Tuning a minibinder against a bacterial HD domain-containing protein

The surface our binder covers is a largely hydrophobic patch of helices, edged by loops and charged side chains, on a bacterial HD domain-containing protein. The binder has 73 residues and presents two helices to it. All the structures and binding effects here are a model's predictions, and none is an experimental finding.

The target sequence is MLKDVPFGKPIAEIIRQHHERMDGSGYPRGLKGDDILPEARVLAVADVIEAMASHRPYRAALGLEQALTEIEKGTGTIYDKSVVEAMVRLIRQKEYALPDGTFKA

The binder starts as MSEIEILRRRYERAFRILAIAIKIAEGMAEQFSEGDSEEDKIMLKIAQEILKTLRKDRRELREEYEELFGGEQ

Computed backbone of the complex, before any changes:
Amino acid sequence: MLKDVPFGKPIAEIIRQHHERMDGSGYPRGLKGDDILPEARVLAVADVIEAMASHRPYRAALGLEQALTEIEKGTGTIYDKSVVEAMVRLIRQKEYALPDGTFKA
Amino acid sequence: MSEIEILRRRYERAFRILAIAIKIAEGMAEQFSEGDSEEDKIMLKIAQEILKTLRKDRRELREEYEELFGGEQ
């Protein structure tokens, strides 16, 4: 579809980087700290939360606490501190409900 | 599961991740807007740029989804 877009598409570059980790242990490039796009750092946390809290409603609360524990353990080494703090506030203070089931685009 | 169902589920997962990411970025902007330091002002601008990019990504992903699957849901 959008072959050879001269500007890197934000979503494509974000996807390429969302497995990168702040300490350089990620992939595919081993990017570290400020070399990771800020939005990719946000997506890295969102990806972990979505994956661990999955679409199994009977276990959603348990999975969410496990996900928060995971990102808190990796704060500053794996995950961006400000991003983790925002995610924790969403769940613990604002009671954000994760999207599940069939979605509307 | 068919190839088209696998692809559709990947898009649906991407939308869920983007929804969470946008909420995170909104929370970051809210938090940094409450601070008074120069660092808070810088971080607010960064959060606002993240939001702008993520919302653009969601819009582009929605367009791609409609092209592939042919409808609004």

Each mutant is built on the best binder so far, which we call the template, and is compared with it.

We begin with Ile50Ala, which is expected to enhance affinity. In the binder's second helix, isoleucine meets the target's Pro38, Glu39 and Val42. Alanine gives up Val42, while binder Ile46 gains Pro38 and binder Ile4 gains the target's Leu2. A smaller side chain may let the helix settle more comfortably. This mutant becomes the template.

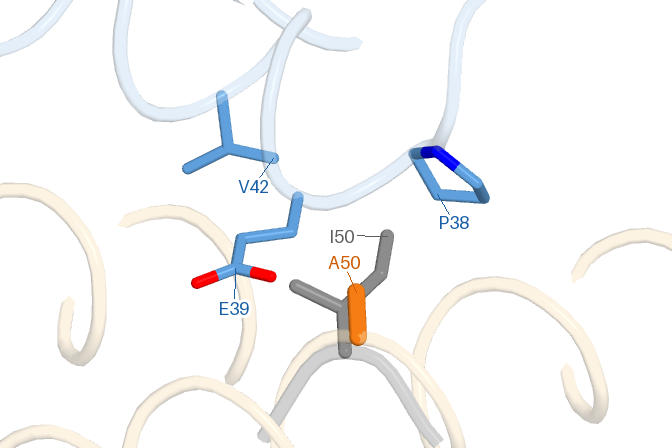
Ile50Ala beside target Pro38, Glu39 and Val42, with the old side chain gray, the new one orange and target residues blue. The close-ups each come from a single predicted structure, whose polar contacts are dashed; the text follows the consensus of the predictions, so the two can differ.

Together, Phe15Leu, Lys23Gly, Ile24Ala and Glu67Ala are predicted to destabilize the complex greatly. Ile24, in the first helix, fills a hydrophobic pocket formed by the target's Val42, Val45, Ala46, Val83 and Met87, and alanine reaches only Met87. Gly23 loses the target's Tyr96, and Leu15 loses its Phe103. The emptied pocket is a likely cause, though glycine may also weaken the helix.

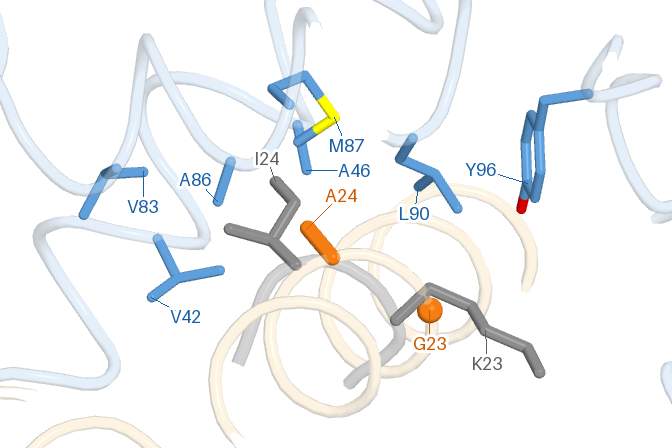
Ile24Ala and Lys23Gly near target Val42, Ala46, Val83, Met87, Leu90 and Tyr96.

Lys23Ala alone is expected to leave affinity about the same. Lysine lies against the target's Leu90 and Tyr96 without forming a salt bridge, and alanine still touches Tyr96. The long, charged side chain seems dispensable, but the template stays.

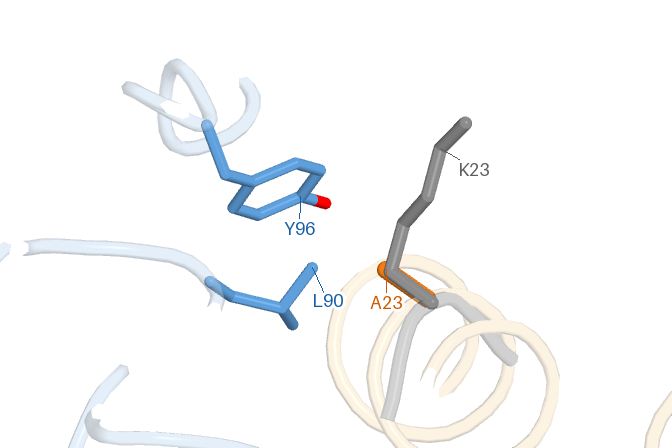
Lys23Ala beside target Leu90 and Tyr96.

For Tyr11Leu, Glu12Gln, Leu18Tyr and Leu54Ile, the prediction is little change in stability. Positions 11 and 12 only graze the target before and after. Tyr18 reaches the target's Ile14 and Leu43, while Ile54 trades Leu43 for Val42. The contacts shift without a net gain, so none of these mutations is kept.

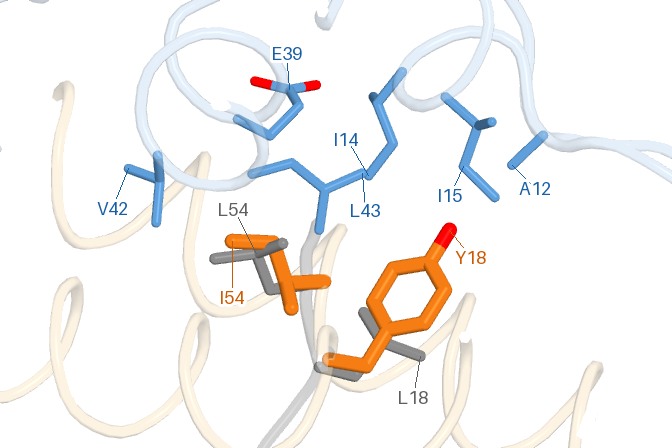
Leu54Ile and Leu18Tyr near target Ile14, Glu39, Val42 and Leu43.

Combining Arg16Glu, Leu18Tyr, Ile24His and Arg62Ala is expected to reduce affinity drastically. The model cannot place this binder reliably, so we can reason only from the old contacts. Arg16 forms a salt bridge with the target's Glu50, which glutamate would tend to repel, and histidine would put a polar ring in Ile24's hydrophobic pocket. Either could contribute.

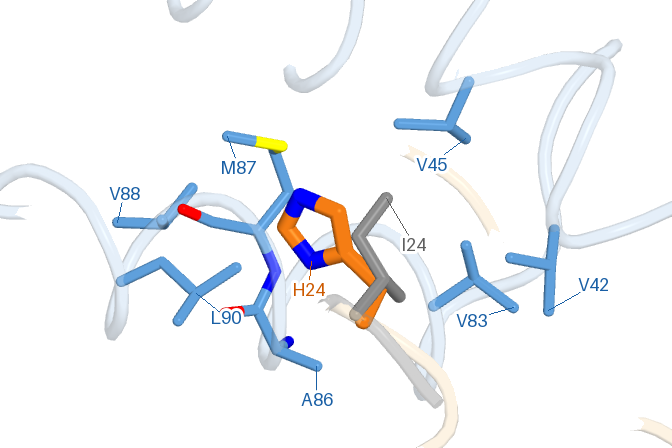
Ile24His laid onto the template's pose, near target Val42, Val45, Val83 and Met87.

With Ile4Arg, Phe15Leu, Lys23Ala and Thr53Ala, predicted affinity holds roughly steady. Arg4 leaves the target's Leu2, but the smaller residues at 15, 23 and 53 still meet the target's Phe103, Tyr96 and Glu39, respectively. Leucine can evidently serve at 15 in this setting. We keep the existing template.

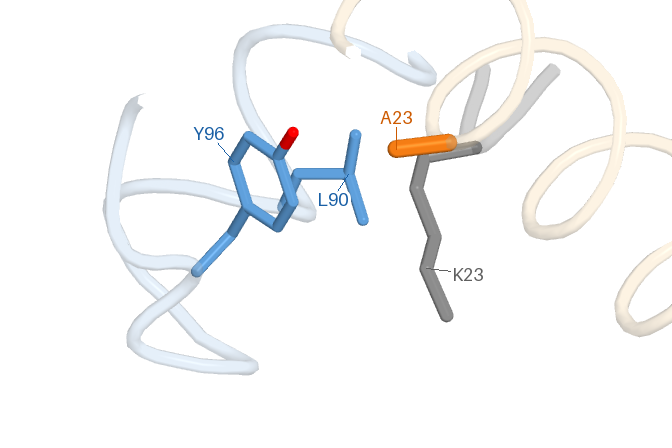
Lys23Ala, as part of this combination, with target Leu90 and Tyr96.

The set Ile4Val, Tyr11Gln, Arg16Val and Ile20Phe is predicted to destabilize the complex severely. Val16 stays near the target's Glu50 and Gly101 but loses arginine's salt bridge to the former and backbone hydrogen bond to the latter. Phe20 reaches toward the target's Ile49, Leu90 and Tyr96, while binder Ile24 loses Val45 and Val83 from its pocket. The bulky ring may be prying the helix away, although we cannot separate that from the loss of arginine.

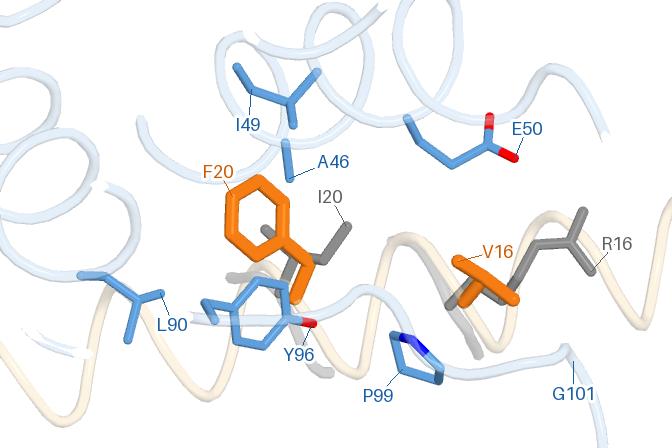
Ile20Phe and Arg16Val near target Ala46, Ile49, Glu50, Leu90, Tyr96 and Gly101.

Phe15Met, Ile24Val, Met28His and Gln73Tyr together are expected to reduce affinity sharply. Valine, just one carbon smaller than isoleucine, retains only the target's Val42 and Met87. His28 loses the target's Val83, Met15 loses its Phe103, and position 73 makes no lasting contact either way. An underfilled pocket is again a plausible part of the cost.

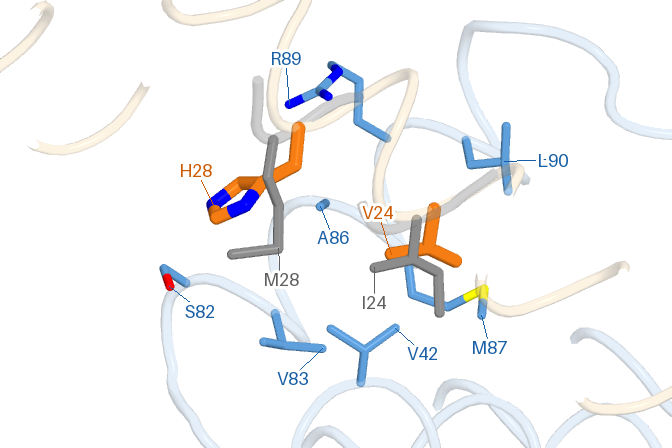
Ile24Val and Met28His near target Val42, Ser82, Val83, Ala86 and Met87.

Met28Tyr is predicted to destabilize the complex. Methionine lies along the target's Ser82, Val83 and Ala86. Tyrosine loses Ala86, and binder Ile24, one turn away, loses its own contact with Val83. A rigid ring probably fits this edge of the pocket less well than a flexible chain.

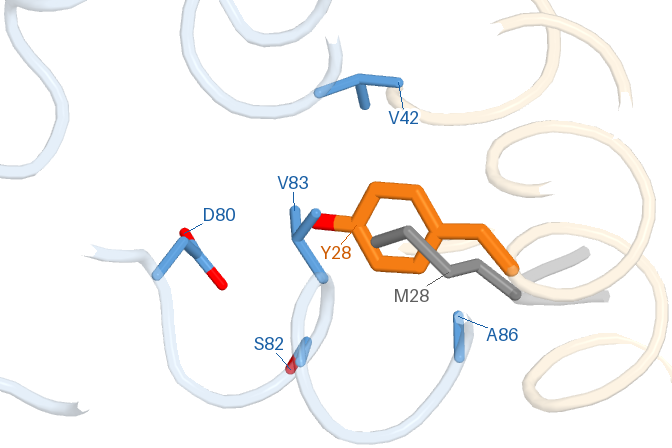
Met28Tyr beside target Ser82, Val83 and Ala86.

Ile46Leu should leave predicted affinity essentially unchanged. Both side chains rest against the target's Pro38, so their branching seems to matter little. Isoleucine stays.

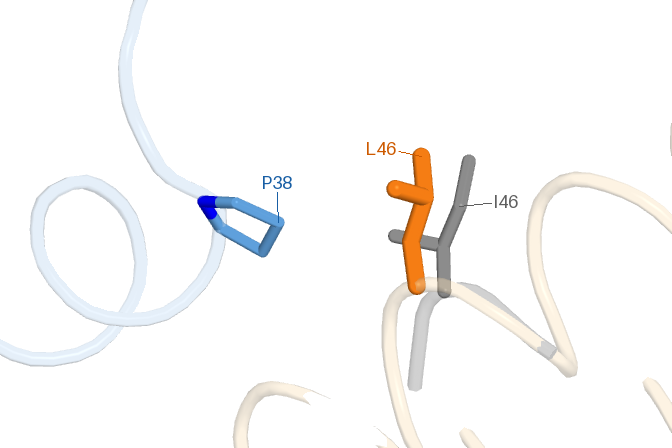
Ile46Leu beside target Pro38.

Asp57Glu is predicted to stabilize the complex. The longer side chain, in the second helix, touches the target's Ile11 in place of Ile14, and binder Thr53 gains a hydrogen bond to the target's Glu39. Glu57 makes no salt bridge, so the benefit may come from this adjusted fit or from glutamate's greater preference for helices. The template now carries Ile50Ala and Asp57Glu.

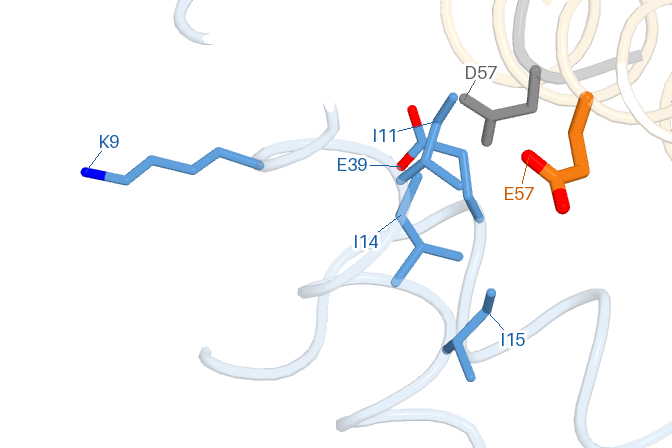
Asp57Glu near target Ile11, Ile14 and Glu39.

A reduction in affinity is expected from Glu12Asp, Ile24Met, Ala50Asn and Leu54Ile. Asp12 adds a hydrogen bond to the backbone of the target's Phe103, and Asn50 adds contact with its Pro38. However, the target's Val83 loses touch with both Met24 and Met28 of the binder. A poorer pocket fit could be responsible, as could the renewed bulk at 50.

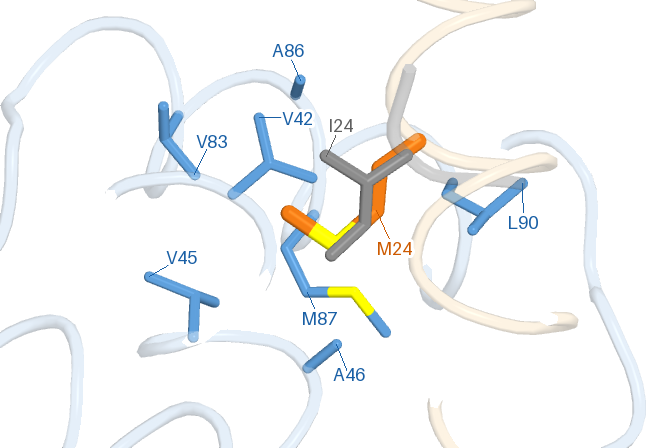
Ile24Met among target Val42, Val45, Ala46, Val83 and Met87.

Arg16Thr, Ala19Gln, Leu54Ala and Arg62Lys are jointly predicted to destabilize the complex. Threonine hydrogen-bonds to the backbone of the target's Gly101 but cannot replace the salt bridge to its Glu50. Ala54 no longer reaches the target's Leu43, while positions 19 and 62 keep their partners. The lost charge pair and the lost hydrophobic contact are both reasonable suspects.

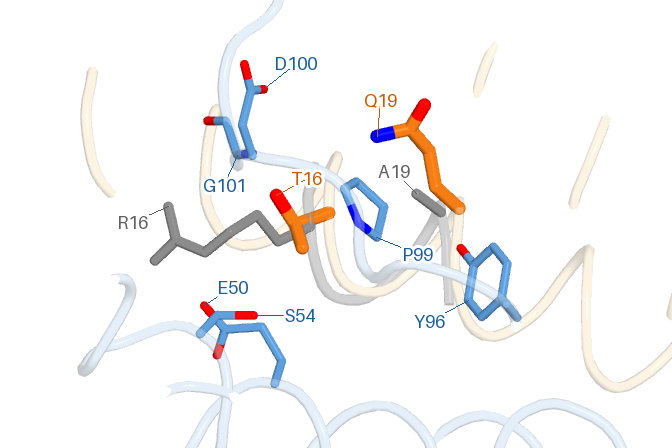
Arg16Thr and Ala19Gln near target Glu50, Pro99, Asp100 and Gly101.

On its own, Met28Lys is expected to reduce affinity greatly. Lysine keeps methionine's contact with the target's Val83 and adds a hydrogen bond to its Ser82, while binder Gln31 loses the target's Arg89. These contacts hardly explain so large an effect. One possibility is an uncompensated positive charge near Arg89.

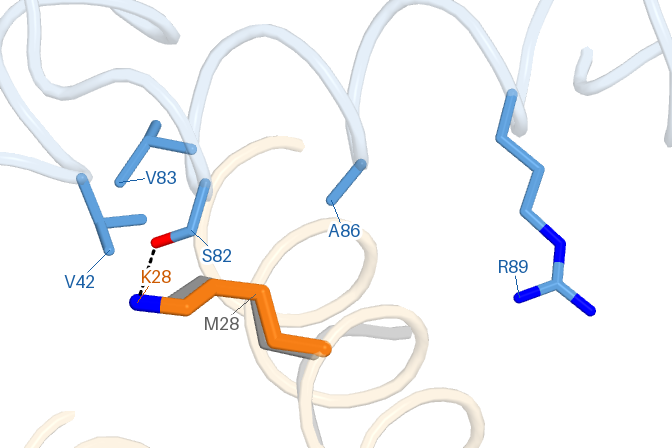
Met28Lys near target Ser82, Val83, Ala86 and Arg89.

Gly27Asp is predicted to leave stability about where it was. Glycine only brushes the target's Arg89, whereas aspartate forms salt bridges with Arg89 and Lys94 and touches Ala86 and Leu90 on the same surface. Binder Thr53 meanwhile loses its hydrogen bond. Exposed salt bridges often barely repay the cost of shedding water, which may apply here. The template is unchanged.

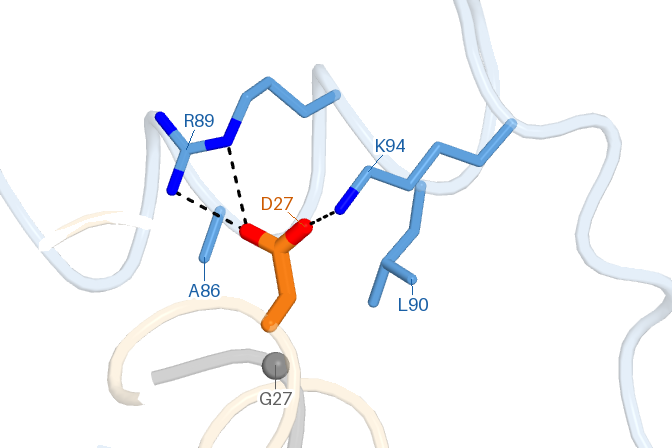
Gly27Asp with target Ala86, Arg89, Leu90 and Lys94.

Phe15Leu, Lys23Ala, Gly27Asp and Met28Lys in combination are expected to enhance affinity. Asp27 bridges to the target's Arg89 and Lys94, while Lys28 hydrogen-bonds to its Ser82 and lies along Val83 and Ala86. Leu15 and Ala23 keep hold of the target's Phe103, Leu90 and Tyr96. Why is Lys28 acceptable now? Perhaps adding Asp27 and removing Lys23 balance its charge beside this basic patch. No single mutation can take the credit, and all four enter the template.

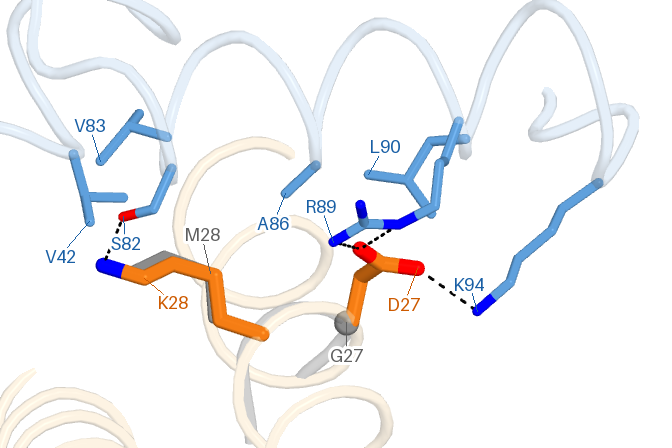
Met28Lys and Gly27Asp near target Ser82, Val83, Ala86, Arg89, Leu90 and Lys94.

That template is the best design overall, with a confidently modelled interface and a predicted affinity far above that of the start. It carries Phe15Leu, Lys23Ala, Gly27Asp, Met28Lys, Ile50Ala and Asp57Glu.

Its sequence is MSEIEILRRRYERALRILAIAIAIAEDKAEQFSEGDSEEDKIMLKIAQEALKTLRKERRELREEYEELFGGEQ

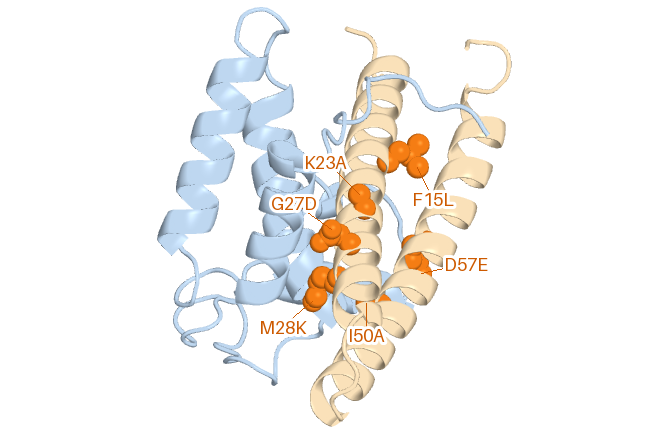
The whole final complex, with the target pale blue, the binder pale orange and side chains that differ from the start as orange spheres.

So what does this target want? The predictions favor a first helix with a hydrophobic core of Ile17, Ile20 and Ile24, covering the target's Val42, Ala46, Val83 and Met87, and with Arg16 paired to the target's Glu50. Every mutant altering 16, 20 or 24 fares worse, though always with other mutations present. Leucine suffices at binder position 15, and alanine at 23.

Beside the target's Arg89 and Lys94, the predictions favor acidic Asp27 and Glu30 together with Ala23 and Lys28, taken as a set. In the second helix, they favor a small alanine at 50 and glutamate at 57, with either isoleucine or leucine at 46. They argue against smaller or polar residues at 24, giving up the positive charge at 16, aromatic rings at 20 or 28, and introducing Lys28 by itself.